The starting design was a 125-residue nanobody, modelled against an archaeal DUF1805 domain-containing protein.

Target sequence: MLIEQIPLENGCALGLRFEMQKYPLLVIRAEKGFLMCGYLNVSAAETLGDVAVKVKGVQSFGDMLKATVVEVTKFARELGVETGMTGREALEKMF

Starting nanobody: QVQLVESGGGSVQAGGSLRLSCAASGRTSGLILMAWFRQAPGKERENVAVIYWKSGNTYYAESVKGRFTISRDNAKNTVYLQMNSLKPEDTAVYYCAAVDRNSVGYTFEDFVSYWGQGTQVTVSS

Backbone model:
Amino acid sequence: MLIEQIPLENGCALGLRFEMQKYPLLVIRAEKGFLMCGYLNVSAAETLGDVAVKVKGVQSFGDMLKATVVEVTKFARELGVETGMTGREALEKMF
Amino acid sequence: QVQLVESGGGSVQAGGSLRLSCAASGRTSGLILMAWFRQAPGKERENVAVIYWKSGNTYYAESVKGRFTISRDNAKNTVYLQMNSLKPEDTAVYYCAAVDRNSVGYTFEDFVSYWGQGTQVTVSS
């Protein structure tokens, strides 16, 4: 398991990497919300009232930051996060 | 391209102080933070202190908290590391580092976009 500082322009985010069998479970948490990998469920985050966004096809924190956001929760959208943004752009709105 | 130039290294007795400087030049408008790393003989390089450009927030390695202070000159692209109460275990090459807003990495160190050449700090008993 790896926990790392993810340096962003608007703040320091926390990266979590947990090795599954073939692919890592990846999360990057900012101050007000988080970016999830394909292992996690956006509908669950929506029900819980989370500020959350999802990218797919990622194997590193760097991949997460470059990848295109494919799903967003209602509360993430309220912060101005939209699908089509990069993971980095979405996280920058969560500080 | 950004160039980083460290200065202020040298030898000092345990308990003494040194102040390192790092001047950044070139296309510095894209930098989001600057940091100090160090590498002691036979050890991996480690992050010592970080200062974020926009917020001014600072972060320190546990081994240097309360003894080292990172700061920034508002009028220049220069950062400082004030090192007080120095111990022999602080002996290392100290590197200035900068992170660009578009950088990506696996670990925090991997996010570093630009490195200085390093300056030696030696603390004798």
């Amino acid at each position: 398991m790896l926990i790392e500082q993810i340096p962003l322009e608007n703040g320091c985010a926390l990266g979590l990497r947990f090795e599954m069998q073939k692919y890592p479970l990846l999360v990057i948490r900012a101050e007000k919300g988080f970016l999830m990998c394909g292992y996690l469920n956006v509908s669950a985050a929506e029900t819980l009232g989370d500020v959350a966004v999802k990218v797919k096809g990622v194997q590193s924190f760097g991949d997460m930051l470059k990848a295109t956001v494919v799903e967003v929760t209602k509360f993430a959208r309220e912060l101005g996060v939209e699908t089509g943004m990069t993971g980095r752009e979405a996280l920058e709105k969560m500080f | 391209q950004v160039q980083l130039v460290e200065s202020g290294g040298g030898s000092v007795q345990a308990g003494g102080s040194l102040r390192l400087s790092c001047a950044a030049s070139g296309r510095t408008s894209g930098l989001i933070l600057m940091a100090w790393f160090r590498q002691a003989p036979g050890k991996e390089r480690e992050n010592v202190a970080v200062i974020y450009w926009k917020s001014g927030n600072t972060y320190y390695a546990e081994s240097v908290k309360g003894r080292f202070t990172i700061s920034r000159d508002n009028a220049k692209n220069t950062v400082y590391l004030q090192m007080n109460s120095l111990k022999p275990e602080d002996t290392a090459v100290y590197y200035c580092a900068a992170v660009d807003r578009n950088s990506v990495g696996y670990t925090f160190e991997d996010f570093v976009s630009y490195w200085g050449q390093g300056t030696q700090v030696t603390v004798s008993s």

Residues are numbered sequentially along each chain, not by an antibody scheme. All structures and outcomes were predicted by evaluating computer-generated interfaces, and none was measured.

The binder's Ile32 in CDR1, Tyr52 in CDR2, and Phe108 and Phe111 in CDR3 gathered around Pro7 on a target strand. Binder Arg101 formed a salt bridge with target Glu9, while binder residues 101 to 103 made backbone hydrogen bonds to Arg88 on a target helix.

## Variant 1: V104I and E109R

The V104I/E109R variant was predicted to bind far less strongly than the starting baseline. Binder Val104 had rested on the target's helical Gly62, Leu65 and Lys66, whereas binder Glu109 had no steady partner. No reliable pose emerged, so contacts could not separate the added bulk from the charge reversal.

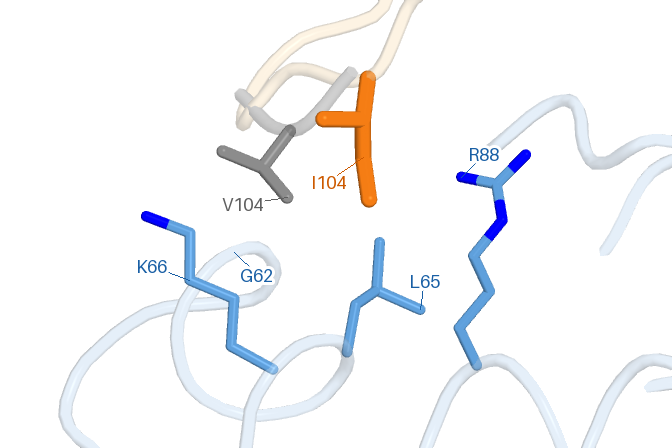
V104I near target Gly62, Leu65 and Lys66, with the old side chain gray, the new one orange and target residues blue. In every panel, a dashed line is a polar contact in that particular model; some don't hold up in repeat predictions, and the text doesn't count them.

## Variant 2: Y52I and V99F

In a word, the prediction for Y52I with V99F was better. Binder Ile52 kept target Gly11 but gave up tyrosine's hydrogen bond to Gln5 and packing on Pro7 and Cys12. Binder Phe99 settled against target Pro7, which valine had only grazed. Aromatic rings suit proline, so this may have outweighed the losses, which included contacts of binder Ile32, Asn102 and Val104. Both mutations entered the baseline.

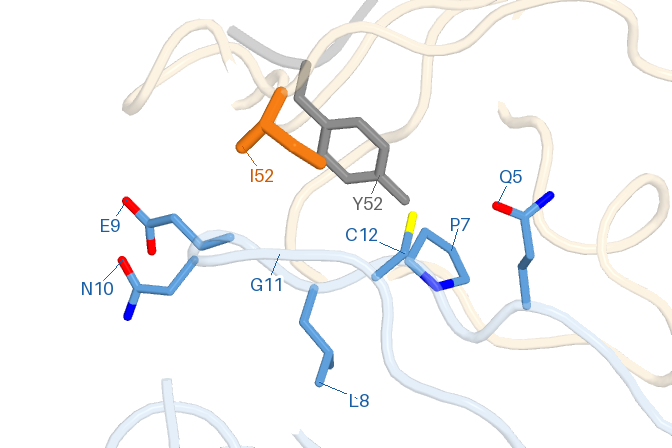
Y52I beside target Gln5, Pro7, Gly11 and Cys12.

## Variant 3: Y59G and V104L

Relative to the baseline, Y59G with V104L sharply lowered predicted affinity. Binder Tyr59 had covered target Cys12, and binder Val104 had met target Gly62 and Lys66. The variant could not be placed confidently, perhaps because glycine removed a packing surface or leucine's branching fitted poorly.

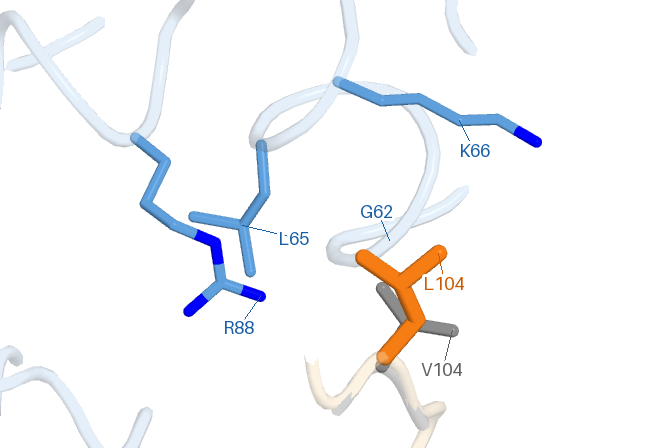
V104L beside target Gly62, Leu65 and Lys66.

## Variant 4: I52Y and V104Y

The I52Y/V104Y variant appeared, in the model, to bind less strongly than the baseline. Binder Tyr52 regained target Cys12 but not its hydrogen bond to Gln5. Binder Tyr104 touched target Gly62 and Lys66, just as valine had. These contacts did not explain the decline.

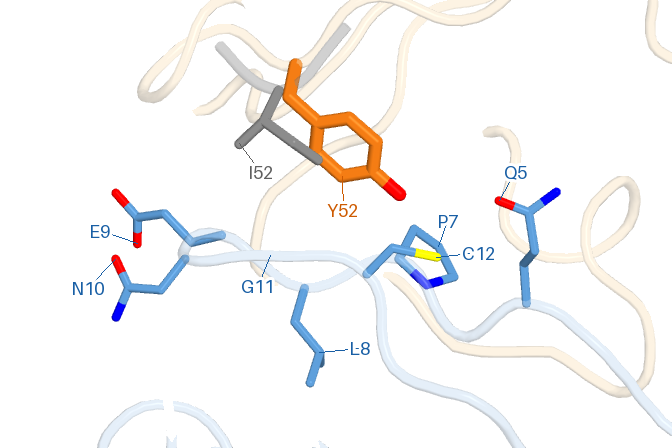
I52Y near target Gln5, Gly11 and Cys12.

## Variant 5: Y59N and S103R

The computed verdict on Y59N with S103R was much worse, with no dependable pose. Asparagine offered less surface than the binder's tyrosine for covering target Cys12. Binder Ser103 had made a backbone hydrogen bond to target Arg88, so an arginine there may have brought like charges together.

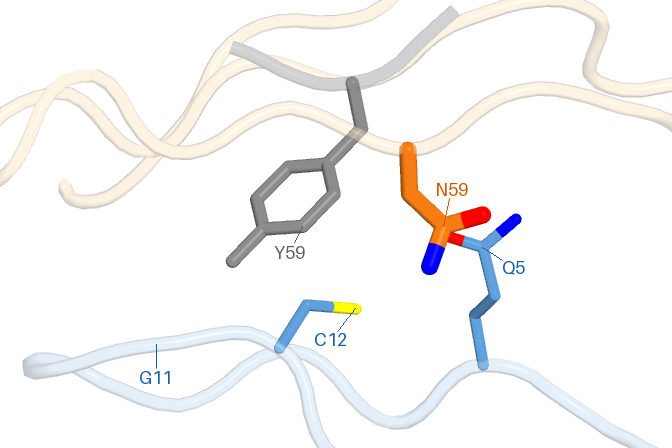
Y59N near target Gln5, Gly11 and Cys12.

## Variant 6: F108Y and F111I

F108Y with F111I put predicted affinity far below the baseline. Binder Phe108 had lain on target Gln5 and Pro7, with a backbone hydrogen bond to Glu4. Binder Phe111 had covered the target's nonpolar Ile6, Pro7 and Leu65. The pose became uncertain, and either the added hydroxyl or the lost ring might have disturbed this cluster.

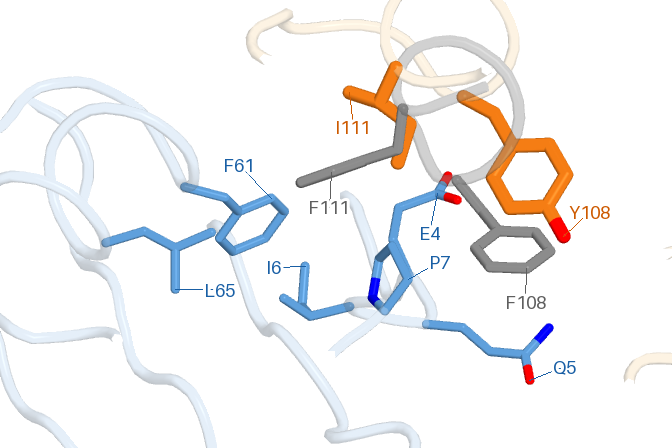
F108Y and F111I, overlaid on the earlier pose, near target Gln5, Ile6, Pro7 and Leu65.

## Variant 7: S103A and F108L

The S103A/F108L variant was expected to bind much more weakly than the baseline, and its placement was unresolved. Binder residue 103 had reached target Arg88 through a backbone bond, which alanine could in principle keep. Losing the binder's ring over target Gln5 and Pro7 therefore seemed the likelier cause.

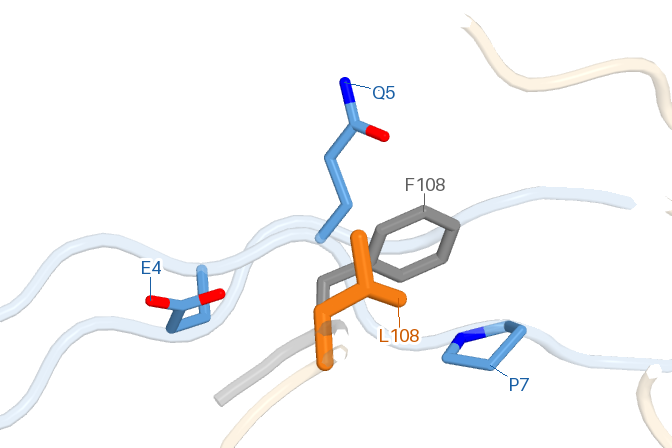
F108L beside target Glu4, Gln5 and Pro7.

## Variant 8: L33I and F111E

In brief, L33I with F111E was predicted to be far worse. Binder Leu33 and Phe111 had both leaned on target Pro7, and no convincing arrangement replaced theirs. Glutamate was probably costly beside target Ile6 and Leu65, since burying a charge strips away its water.

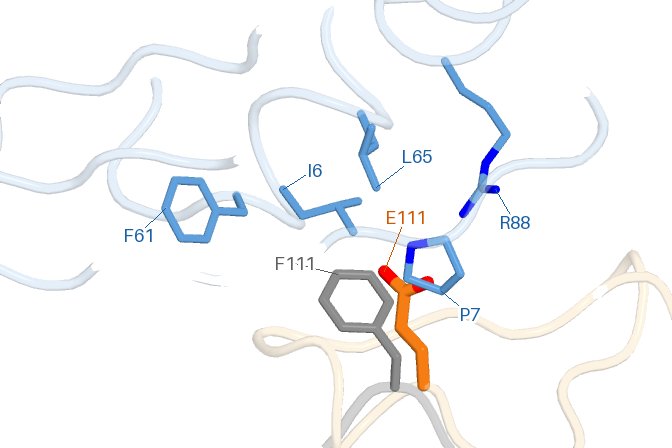
F111E near target Ile6, Pro7 and Leu65.

## Variant 9: L33I and F99L

Against the baseline, L33I with F99L greatly reduced computed affinity and left no trustworthy pose. Both binder positions had packed against target Pro7, and both stayed hydrophobic. This suggested that shape mattered here as well as nonpolar character.

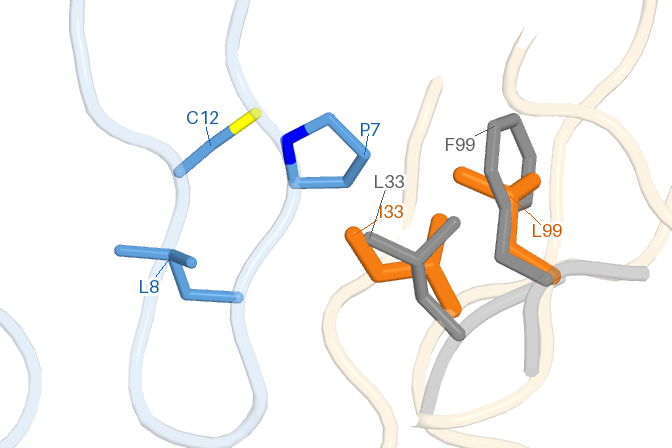
L33I and F99L near target Pro7, Leu8 and Cys12.

## Variant 10: V104T and F111L

Modelled binding of the V104T/F111L variant was far weaker than the baseline's. Threonine introduced a hydroxyl where the binder had met target Gly62 and Lys66, and leucine removed the ring over target Ile6, Pro7 and Leu65. Either could have spoiled the packing, but the pose was too uncertain to tell.

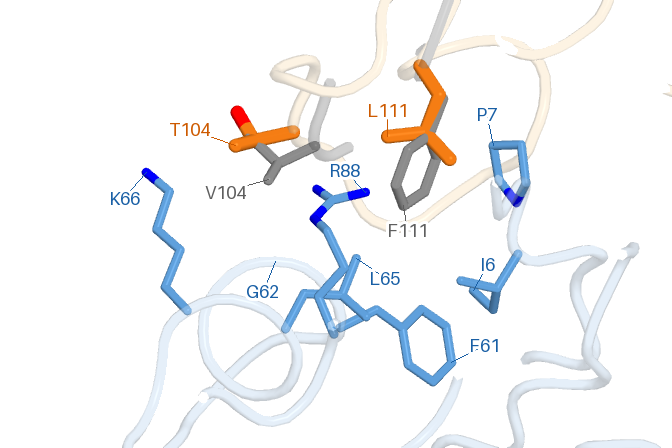
F111L and V104T, overlaid on the earlier pose, near target Ile6, Pro7, Leu65 and Lys66.

## Variant 11: V104I and Y106E

For V104I with Y106E, the one-word prediction was better. Binder Ile104 kept target Gly62 and Lys66 and recovered Leu65. Binder Tyr106 had lain against target Leu2 and Arg17; glutamate instead packed against target Ser60 and Phe61, hydrogen-bonding to the serine and to the Phe61 backbone.

A carboxylate suits the start of a helix, where backbone NH groups lack partners, and isoleucine extends valine's reach while keeping its branching. Either could have helped, and both were carried forward.

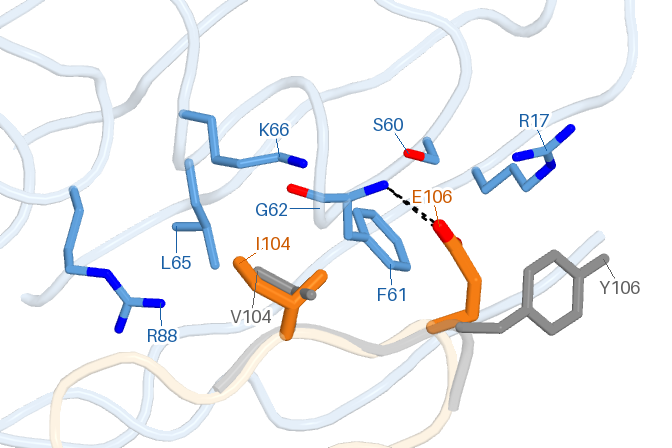
Y106E and V104I near target Arg17, Ser60, Phe61 and Leu65.

## Variant 12: Y59F and E106N

Compared with the new baseline, Y59F with E106N lowered predicted affinity. Binder Phe59 left target Cys12 and only brushed Gln5. Binder Asn106 lost glutamate's packing but still hydrogen-bonded to target Ser60 and Phe61, and both it and binder Gly105 gained bonds to the target's Gly62 backbone. The extra bonds apparently did not repay the lost packing or charge.

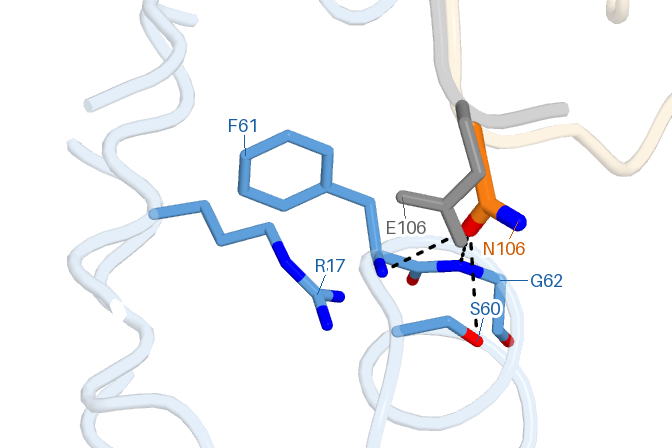
E106N beside target Ser60, Phe61 and Gly62.

## Variant 13: Y59H and N102E

The Y59H/N102E variant was predicted to bind about as strongly as the baseline, and was not kept. Binder His59 still covered target Cys12, suggesting that another ring could serve. Binder residue 102 only skimmed target Arg88 before and after, so its new charge found no salt bridge.

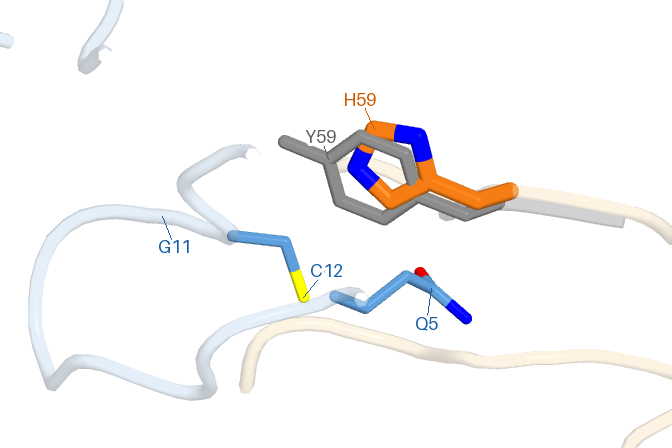
Y59H near target Gln5, Gly11 and Cys12.

## Variant 14: Y59V and F108G

Summed up, the prediction for Y59V with F108G was much worse, without a settled pose. The binder lost the rings that had covered target Cys12, Gln5 and Pro7. Glycine may also have loosened the binder backbone where it had bonded to target Glu4.

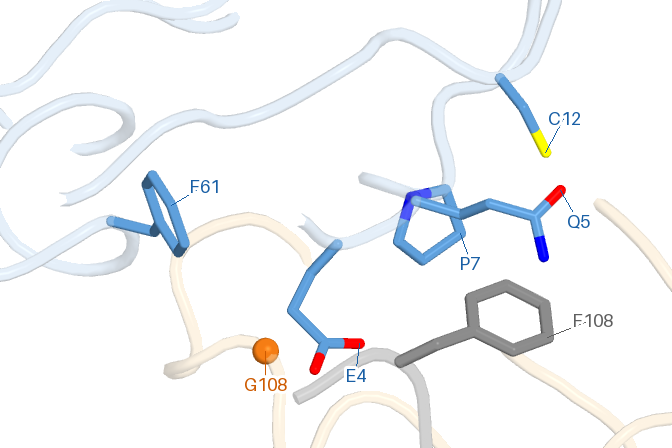
F108G, overlaid on the earlier pose, near target Glu4, Gln5 and Pro7.

## Variant 15: Y59F and N102D

Y59F with N102D held expected affinity near the baseline, which remained unchanged. Binder Phe59 traded packing on target Cys12 for glancing contact with Gln5 and Cys12, and binder Asp102, like asparagine, hardly reached target Arg88. Tolerance of Y59F here pointed to E106N as the likelier liability in variant 12.

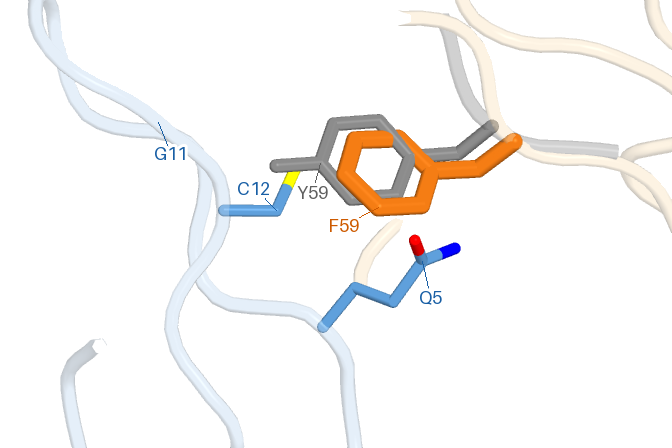
Y59F near target Gln5, Gly11 and Cys12.

## Variant 16: K54V and F108H

The K54V/F108H variant was computed to bind far less strongly than the baseline and could not be positioned reliably. Valine's side chain could not reproduce binder Lys54's hydrogen bond to target Asn10, and histidine offered target Pro7 a smaller, more polar ring. Either might have been responsible.

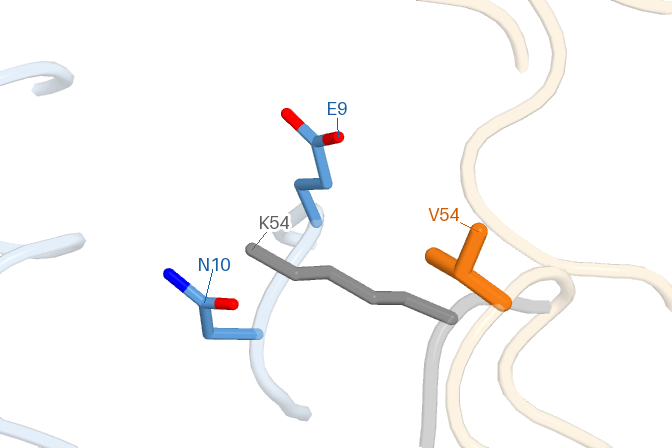
K54V, overlaid on the earlier pose, beside target Glu9 and Asn10.

## Variant 17: I52Y and W53F

In a word, I52Y with W53F was predicted to be better. Where isoleucine had met only target Gly11, binder Tyr52 also packed against Pro7 and Cys12 and hydrogen-bonded to Gln5. Binder Lys54 gained packing on target Asn10. Neither ring at binder position 53 held a steady contact, so tyrosine's fuller fit was the plausible explanation, although an indirect effect of W53F remained possible. Both mutations were kept.

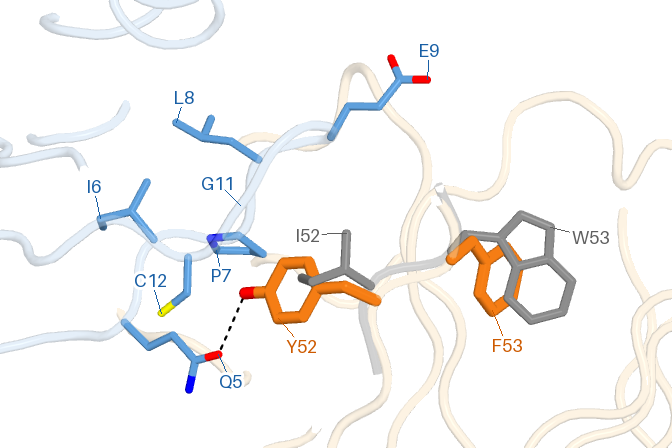
I52Y and W53F near target Gln5, Pro7, Gly11 and Cys12.

## What the target wanted

Variant 17 was the best overall, with a confidently modelled interface and far better predicted binding than the start. It carried W53F, V99F, V104I and Y106E, with the binder's original Tyr52 restored.

Final nanobody: QVQLVESGGGSVQAGGSLRLSCAASGRTSGLILMAWFRQAPGKERENVAVIYFKSGNTYYAESVKGRFTISRDNAKNTVYLQMNSLKPEDTAVYYCAAFDRNSIGETFEDFVSYWGQGTQVTVSS

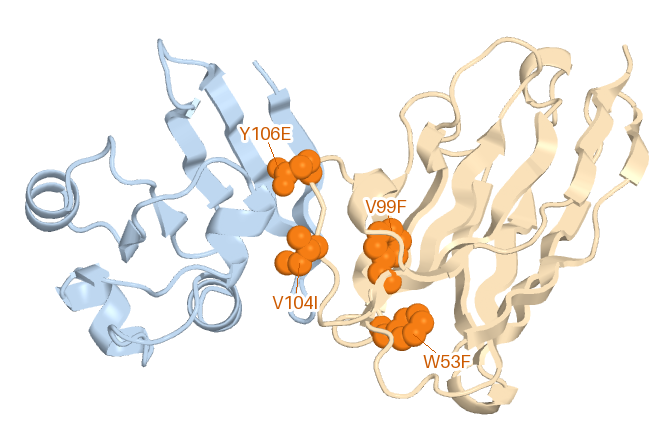
The final complex, with the target pale blue, the binder pale orange and side chains that differ from the start as orange spheres.

Because mutations came in pairs, preferences at single positions remained inferences. The predictions favored surrounding target Pro7 with the binder's Leu33 and aromatic Tyr52, Phe99, Phe108 and Phe111, plus a ring at binder position 59 near target Cys12. At the target helix, they favored a β-branched hydrophobe, binder Ile104, against Leu65 and Lys66, and a carboxylate, binder Glu106, at the helix's start. The best design also retained polar links from binder Lys54 to target Asn10, binder Arg101 to target Glu9, and binder residues 101 to 103 to target Arg88.

The predictions argued against replacing binder Leu33, Phe108 or Phe111, even conservatively, removing the ring at 59, or putting leucine, threonine or tyrosine at 104. Acidic side chains at binder position 102 brought no evident gain.